# Side-chain swaps in a minibinder against an archaeal DUF3194 protein

The site on this archaeal DUF3194 domain-containing protein poses a mixed chemical problem. Hydrophobic side chains lie among charged residues and exposed backbone, much of it in loops, so a binder has to cover nonpolar surface without burying polar groups unpaired.

Target sequence: MNEIEVEQEVIDFIKKHKRDYRVSTTCYGPVILPVDVKPPKDTDLRIKIGDNTLFVSIVQARYITKVTKSMLCGVDEVARKKCSIL

Starting design, a 94-residue minibinder: SIDYAKPFKADPKLKKIEKGLLKLKKQLEKIEKTIKSEKLRRKERVKVQKKLLRGAAKKGVISKKAAKRIIKAVKKGLVGNLPSIIVSIIAGDD

The two are predicted to dock like this:
Amino acid sequence: MNEIEVEQEVIDFIKKHKRDYRVSTTCYGPVILPVDVKPPKDTDLRIKIGDNTLFVSIVQARYITKVTKSMLCGVDEVARKKCSIL
Amino acid sequence: SIDYAKPFKADPKLKKIEKGLLKLKKQLEKIEKTIKSEKLRRKERVKVQKKLLRGAAKKGVISKKAAKRIIKAVKKGLVGNLPSIIVSIIAGDD
């Protein structure tokens, strides 16, 4: 049973942008990306958020219990300045 | 502090685009610093990001299909951190 909590700030982000997102793996840990750039897989977990879906890579689902605002560094302009991947 | 060079040393595809990604970071910082119009900033950000993505596809770092998808997302304003997107695609959990 993979119960993954989603931090309110992530919920708010997804509801604001009204798009589907996916929690994906990087060398630096999990990152939230639009499905436009990282399409979901059939094995992904699916978390309903309003009219949209947050997909979670099965790789990440084994290791995380919470989807946090720090993972927004790939997509949020404010979080971009906090993202350390360059 | 995180060692930003560590993934580039471990993965040959990342090494091929390391200089391009560092150049992109500097270009984006300059755009934010020197251009006051948000409309012009967005236009310039799209331009420099597209150039990097096309170069990465030419070098085989990402597929041409992936480059086209990401360019479309860049034009829509969906991209906040291009290096993390490229690193995630190269990581291959998808």

All structures and binding effects described here are computed, and none is measured. Each step makes two swaps in the best design so far, and they are carried forward only if predicted binding improves.

## Step 1: V79R and D94E

The V79R/D94E variant is predicted to bind worse and is dropped. In the starting binder, loop residue Val79 grazes target Gly74, while the terminal Asp94 forms a salt bridge with target Arg22 and rests against Lys41. The variant cannot be placed reliably on the target, so its contacts offer no explanation.

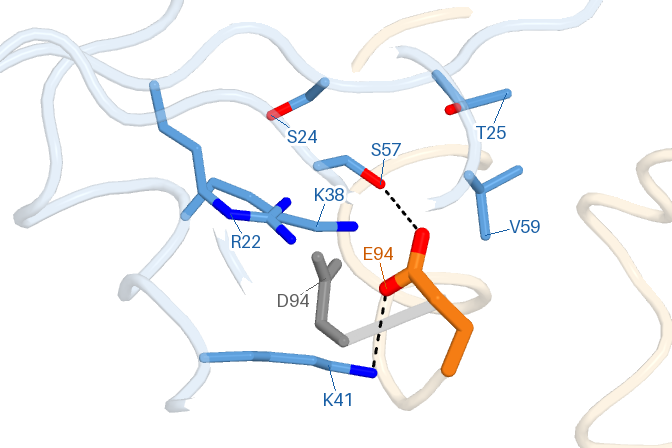
D94E, with the old side chain in gray, the new one in orange and target residues, including Arg22, Lys38 and Lys41, in blue. These views use one predicted model apiece and draw its polar contacts as dashes; the text goes by what most predictions agree on, which may be fewer bonds.

## Step 2: Y4N and A73H

Should Y4N and A73H be made, recognition of the target is expected to deteriorate. Binder Tyr4, in helix 1, lightly touches target Tyr28 and Leu86, and binder Ala73, in helix 4, brushes target Asp36 and Val37. No dependable pose emerges afterward, and either the lost aromatic ring or the bulkier histidine could be responsible.

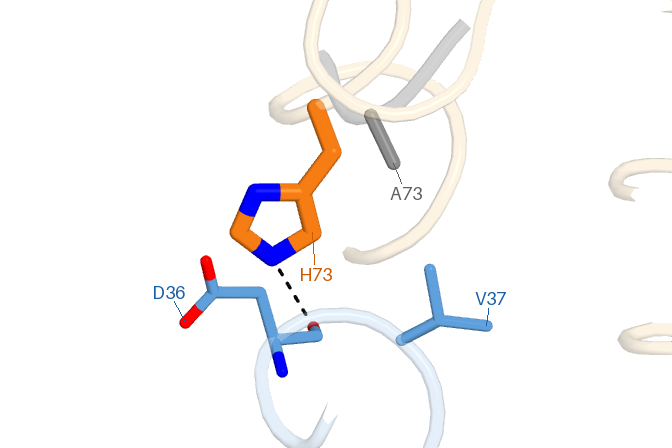
A73H beside target Asp36 and Val37.

## Step 3: K76N and I89E

Carrying K76N and I89E, the binder forms a predicted interaction that roughly matches that of the starting design. Asn76 removes a positive charge from near target Arg19 but finds no stable partner. Binder position 89, in helix 5, only skims target Val37 and Lys38 with either side chain, which may explain why it tolerates a charge.

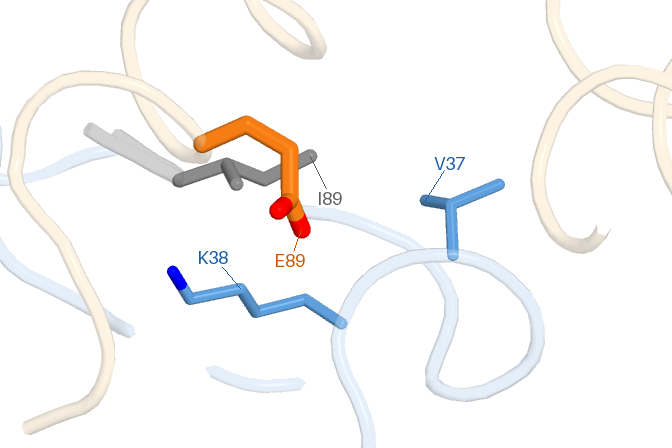
I89E beside target Val37 and Lys38.

## Step 4: K25E and E32D

The K25E/E32D variant shows no clear gain or loss in computed binding. In binder helix 2, position 25 trades packing on target Leu86 for a glancing contact with Arg80, while position 32 loses its own slight contact with that arginine. The binder shifts, and its Gly80 loses a backbone hydrogen bond to target Gly74, although new packing elsewhere may compensate.

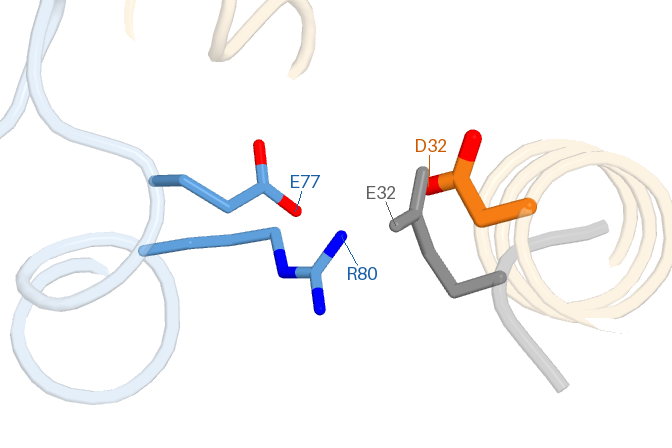
E32D with target Glu77 and Arg80.

## Step 5: A73V and V87L

With A73V and V87L, predicted recognition continues essentially unaltered. Binder Val73 packs against target Asp36 and Val37, which alanine hardly reaches. In helix 5, Leu87 keeps valine's contact with target Thr26 and exchanges Cys27 for Tyr28. The extra nonpolar bulk fits but brings no apparent net benefit.

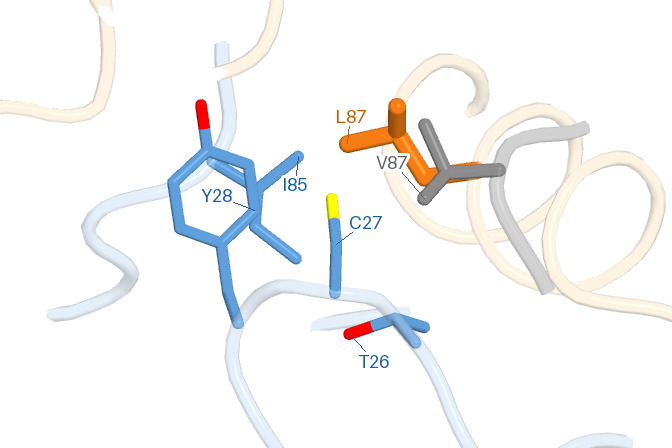
V87L with target Thr26, Cys27, Tyr28 and Ile85.

## Step 6: A73L and L78K

Carrying A73L and L78K, the binder forms a weaker modelled interaction than the starting design. Binder loop residue Leu78 originally lies against target Arg19, so a lysine there may be repelled, while Leu73 may crowd target Asp36 and Val37. Both ideas are tentative because the variant's placement is uncertain.

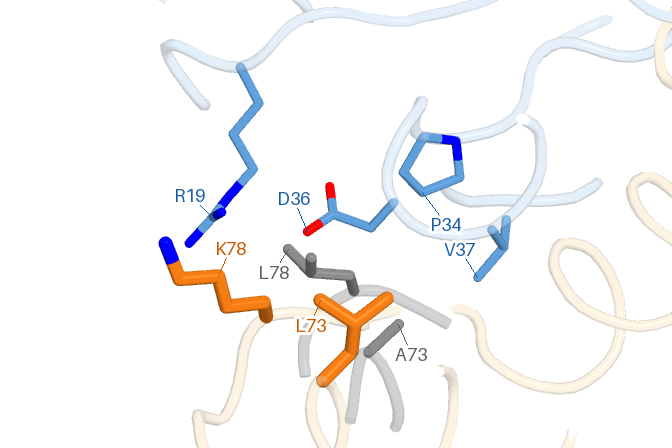
L78K and A73L, laid onto the earlier design's pose, with target Arg19, Pro34, Asp36 and Val37.

## Step 7: R69V and S88T

The R69V/S88T variant is dropped, as it is computed to bind worse. Binder Arg69, in helix 4, hydrogen-bonds to the backbone of target Asp36 and Val37. Binder Ser88 bonds to the backbone of target Thr25 and, through its own backbone, to Lys38. Valine cannot make arginine's bonds, and threonine's extra methyl may fit poorly, but there is no trustworthy pose to distinguish these causes.

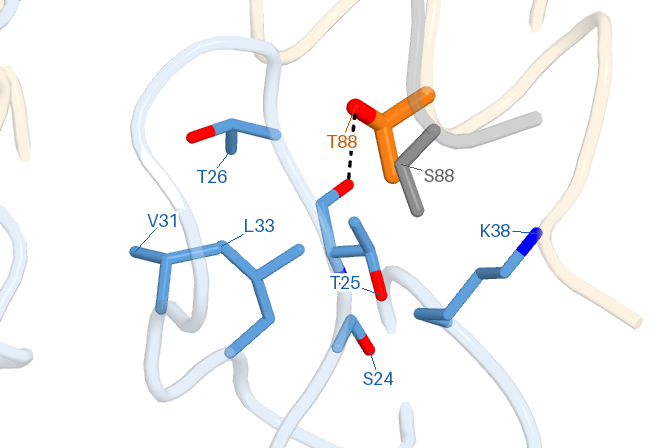
S88T among target residues including Thr25, Val31, Leu33 and Lys38.

## Step 8: L78Q and S88L

Should L78Q and S88L be made, recognition is predicted to deteriorate. Glutamine puts a polar group where binder Leu78 meets target Arg19, and leucine replaces the small serine beside target Thr25 and Lys38. The complex is again poorly defined, although two losses involving larger residues at binder position 88 suggest limited room there.

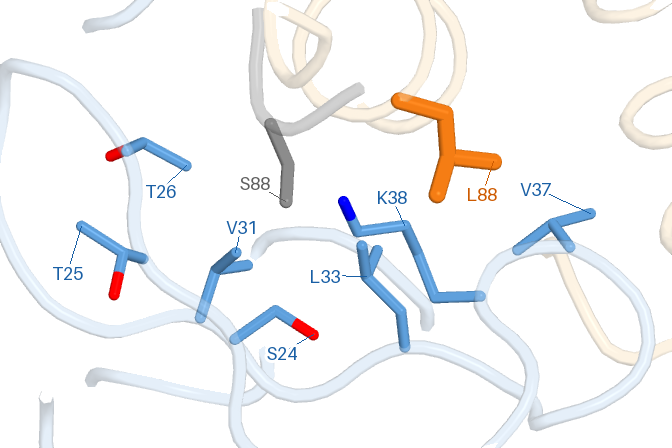
S88L, laid onto the earlier design's pose, with target residues including Thr25, Leu33 and Lys38.

## Step 9: P7A and S84I

Carrying P7A and S84I, the binder forms a far stronger predicted interaction and becomes the best design so far. Binder Ser84, in helix 5, rests on target Ile85, whereas the new isoleucine reaches target Thr26 and Val31. Covering this largely nonpolar surface with a hydrophobic side chain plausibly drives the gain.

Binder Ala7 keeps proline's contact with target Tyr28, loses the one with Cys27, and may also help by steadying helix 1. Elsewhere, binder Asn81 gains a hydrogen bond to the backbone of target Cys73.

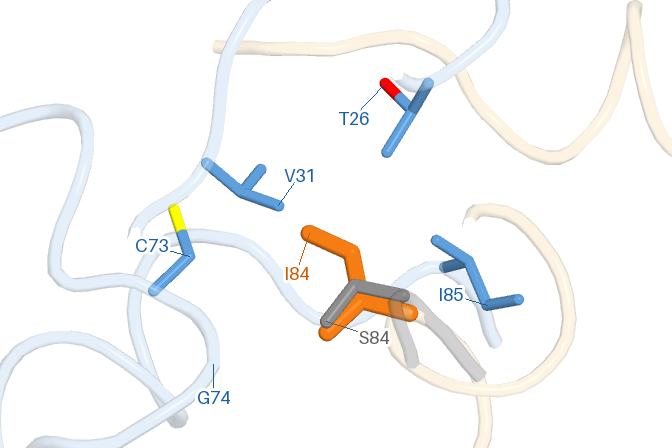
S84I with target Thr26, Val31, Cys73, Gly74 and Ile85.

## Step 10: K76L and D93T

The K76L/D93T variant is predicted to bind worse and is discarded. In the best design so far, binder Lys76 forms a salt bridge with target Asp36, while binder Asp93 pairs with target Lys41 and bonds through its backbone to Arg22. Leu76 and Thr93 merely graze target Arg19 and Thr25, respectively, so the lost polar contacts are a likely cause.

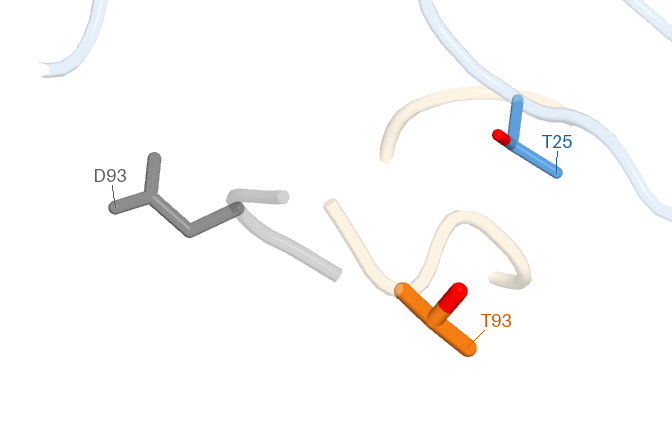
D93T near target Thr25, with the old binder laid onto the new pose.

## Step 11: A7M and L78E

If A7M and L78E are made, modelled recognition deteriorates. Binder Met7 lies against target Tyr28, as alanine does. Binder Glu78 gains a salt bridge with target Arg19 but brings its charge close to Asp36, against which leucine simply packs. A position flanked by both charges may be best served by a nonpolar side chain.

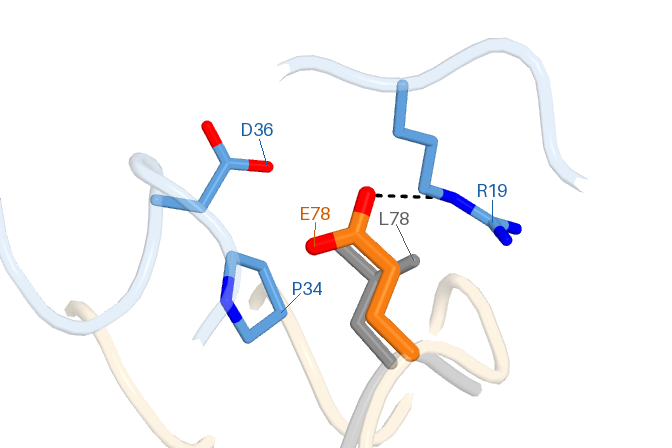
L78E with target Arg19, Pro34 and Asp36.

## Step 12: I85W and D93E

With I85W and D93E, the computed interaction is weaker than that of the best design so far. Binder Ile85 sits against target Leu33 and Val37, which tryptophan only skims, perhaps because it is too large to settle there. Binder Glu93 keeps aspartate's charge but loses the bonds to target Arg22 and Lys41, suggesting that side-chain length also matters.

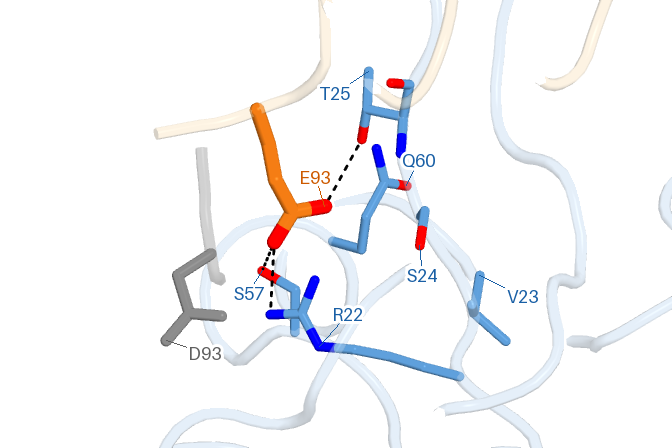
D93E with target residues including Arg22, Ser24 and Thr25, the old binder laid onto the new pose.

## Step 13: Y4F and I84S

The Y4F/I84S variant is predicted to bind far worse and is dropped. Binder Phe4 retains tyrosine's packing on target Tyr28 and Ile85 and even adds contacts. Binder Ser84, however, loses target Val31 and scarcely reaches Thr26. Since Ala7 is still present, this points to Ile84 as the main contributor in step 9, though neither step changes it alone.

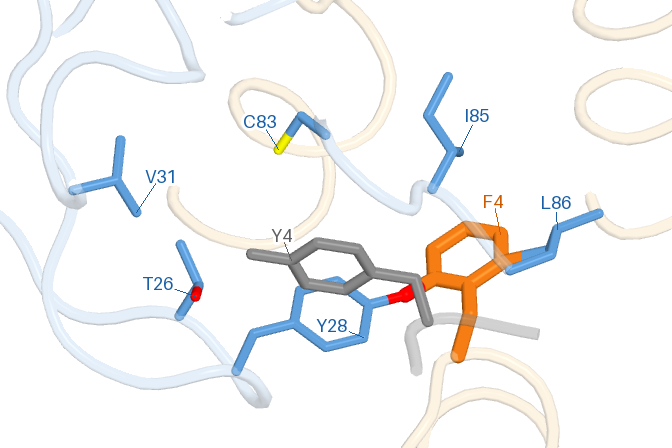
Y4F with target residues including Tyr28, Ile85 and Leu86.

## Step 14: L22I and G92P

Should L22I and G92P be made, recognition is expected to decline. Binder Leu22, in helix 2, packs against target Leu86, while isoleucine makes only marginal contact. Binder Gly92 hydrogen-bonds through its backbone to target Lys38, and proline loses that bond, possibly by restricting the shape of the tail.

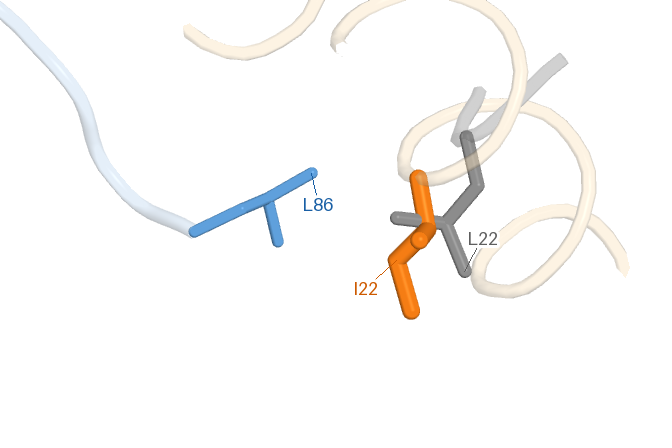
L22I beside target Leu86.

## Step 15: E32D and R69K

Carrying E32D and R69K, the binder forms a weaker predicted interaction. Binder position 32 has no persistent target contact with either acid. Binder Arg69 packs on target Asp36 and Pro39 and bonds to the Val37 backbone, whereas lysine only brushes all three. R69K is thus the likelier cause, despite preserving the charge.

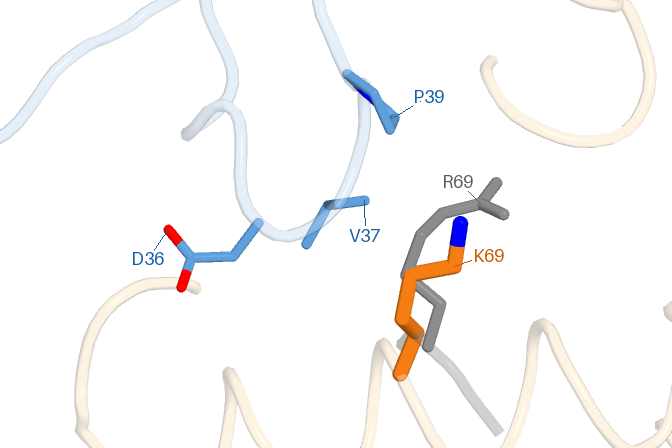
R69K with target Asp36, Val37 and Pro39.

## Step 16: L21V and V87A

The L21V/V87A variant is predicted to bind better and is kept as the best design so far. Binder Val21 maintains leucine's contact with target Leu86. Binder Ala87 touches both Thr26 and Tyr28 of the target, where valine meets only Thr26, so a small, helix-favoring residue may seat helix 5 more comfortably. The gain comes even though binder Ser88 loses its bond to the target Thr25 backbone.

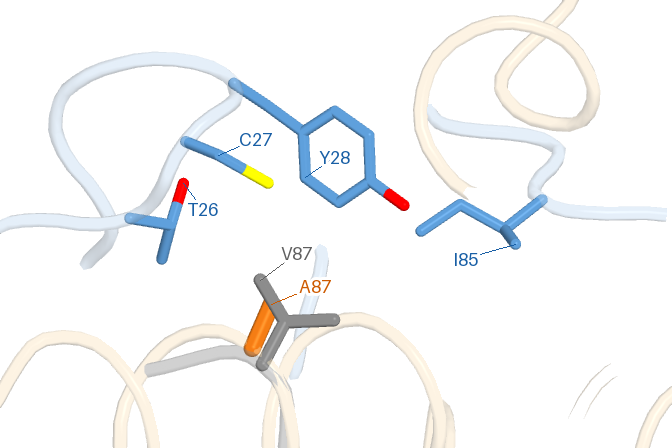
V87A with target Thr26, Cys27, Tyr28 and Ile85.

## Step 17: R69E and I85V

When R69E and I85V are made, computed recognition improves, and both swaps join the best design so far. Binder Glu69 gives up arginine's packing and its bond to the target Val37 backbone, keeping only a slight touch on Asp36. Binder Val85 grazes target Leu33 and Gly74, where isoleucine packs against Leu33. These sparser contacts do not explain the improvement.

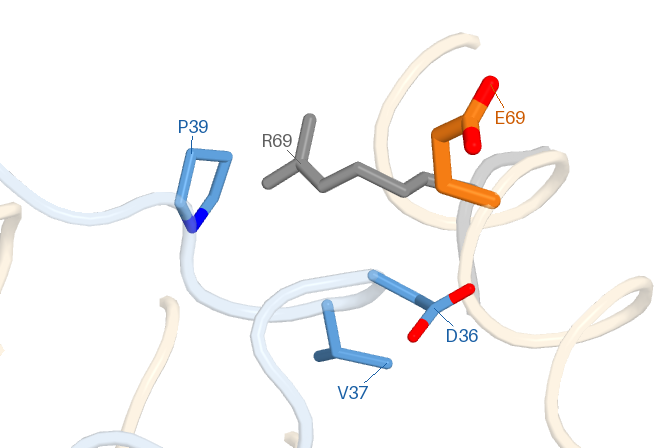
R69E with target Asp36, Val37 and Pro39.

## Step 18: I2A and D93K

Carrying I2A and D93K, the binder forms a far weaker modelled interaction than the best design so far. Trimming binder Ile2 removes its packing on target Tyr28. Binder Lys93 loses the backbone bond to target Arg22 and only skims Thr25 and Val59. Both reduced cover for the tyrosine and a positive charge near the target's basic residues could contribute.

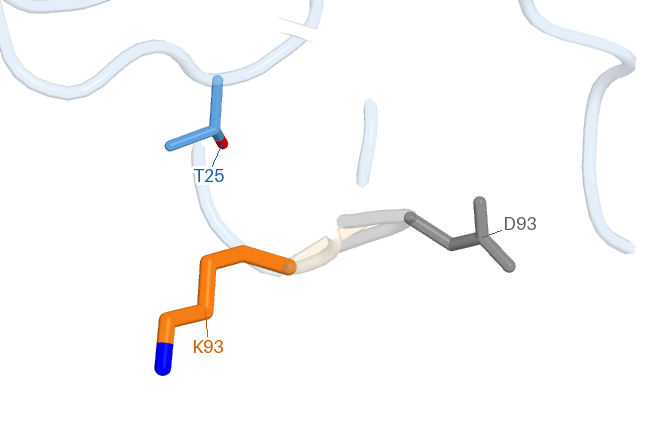
D93K near target Thr25, with the old binder laid onto the new pose.

## Step 19: N81M and I84L

The N81M/I84L variant is predicted to bind far worse and is dropped. Binder Met81 packs against target Cys73, Arg80 and Ile85 but cannot reproduce asparagine's hydrogen bond to the Cys73 backbone. Binder Leu84 keeps isoleucine's contacts with target Tyr28, Val31 and Cys73, exchanging Gly74 for Thr26. The lost bond is a plausible cause, though leucine's different branching may also matter.

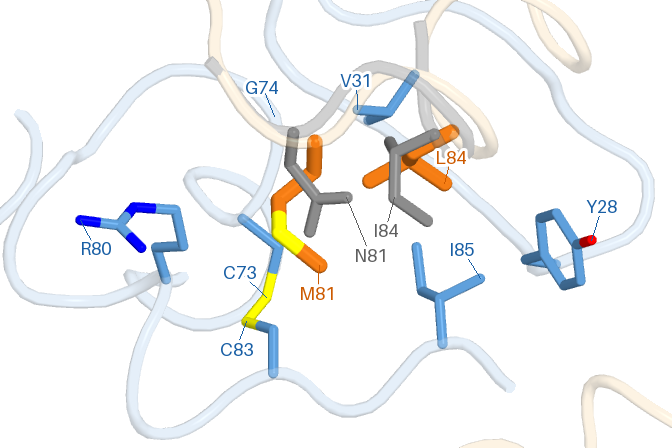
I84L and N81M with target residues including Tyr28, Val31, Cys73 and Arg80.

## The design with P7A, L21V, R69E, S84I, I85V and V87A

The best design overall combines the swaps of steps 9, 16 and 17. It has a confidently modelled interface and is predicted to bind far better than the starting design.

Final sequence: SIDYAKAFKADPKLKKIEKGVLKLKKQLEKIEKTIKSEKLRRKERVKVQKKLLRGAAKKGVISKKAAKEIIKAVKKGLVGNLPIVIASIIAGDD

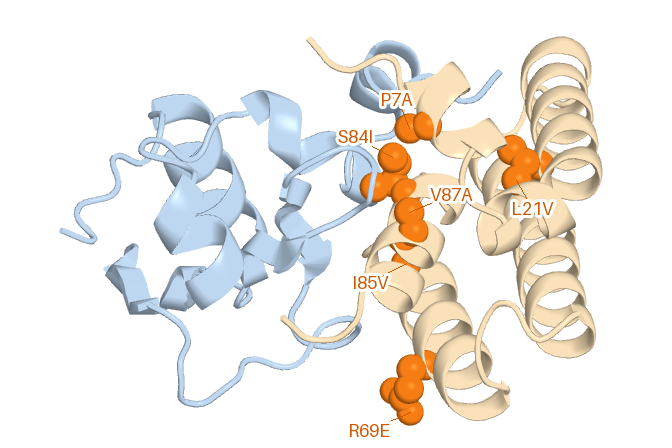
The whole final complex, with the target in pale blue, the binder in pale orange and the side chains that differ from the start as orange spheres.

## What this target wants from a binder

Because the swaps come in pairs, preferences at single positions are inferences. The predictions most clearly favor isoleucine at binder position 84, where it covers target Tyr28, Val31, Cys73 and Gly74. Its helix 5 neighbors do best when compact, as Val85, Ala87 and Ser88. In the preceding loop, the predictions favor nonpolar Leu78 against target Arg19 and a hydrogen-bonding Asn81, which joins Gly80 in holding the target backbone at Cys73 and Gly74.

Around this center, the favored binder places Ile2, Tyr4 and Ala7 against target Tyr28, and Phe8 and Leu22 against target Leu86. Its flexible, acidic tail of Gly92, Asp93 and Asp94 hydrogen-bonds to target Lys38, Arg22, Thr25 and Ser57. Binder position 69 gives no simple rule, since glutamate appears in an improved variant while making little contact.

The predictions disfavor binders with serine at 84, charged or polar residues at 78, tryptophan at 85, threonine or leucine at 88, proline at 92, or Met81 together with Leu84. Every variant that replaces binder Asp93, even with glutamate, is also expected to bind worse.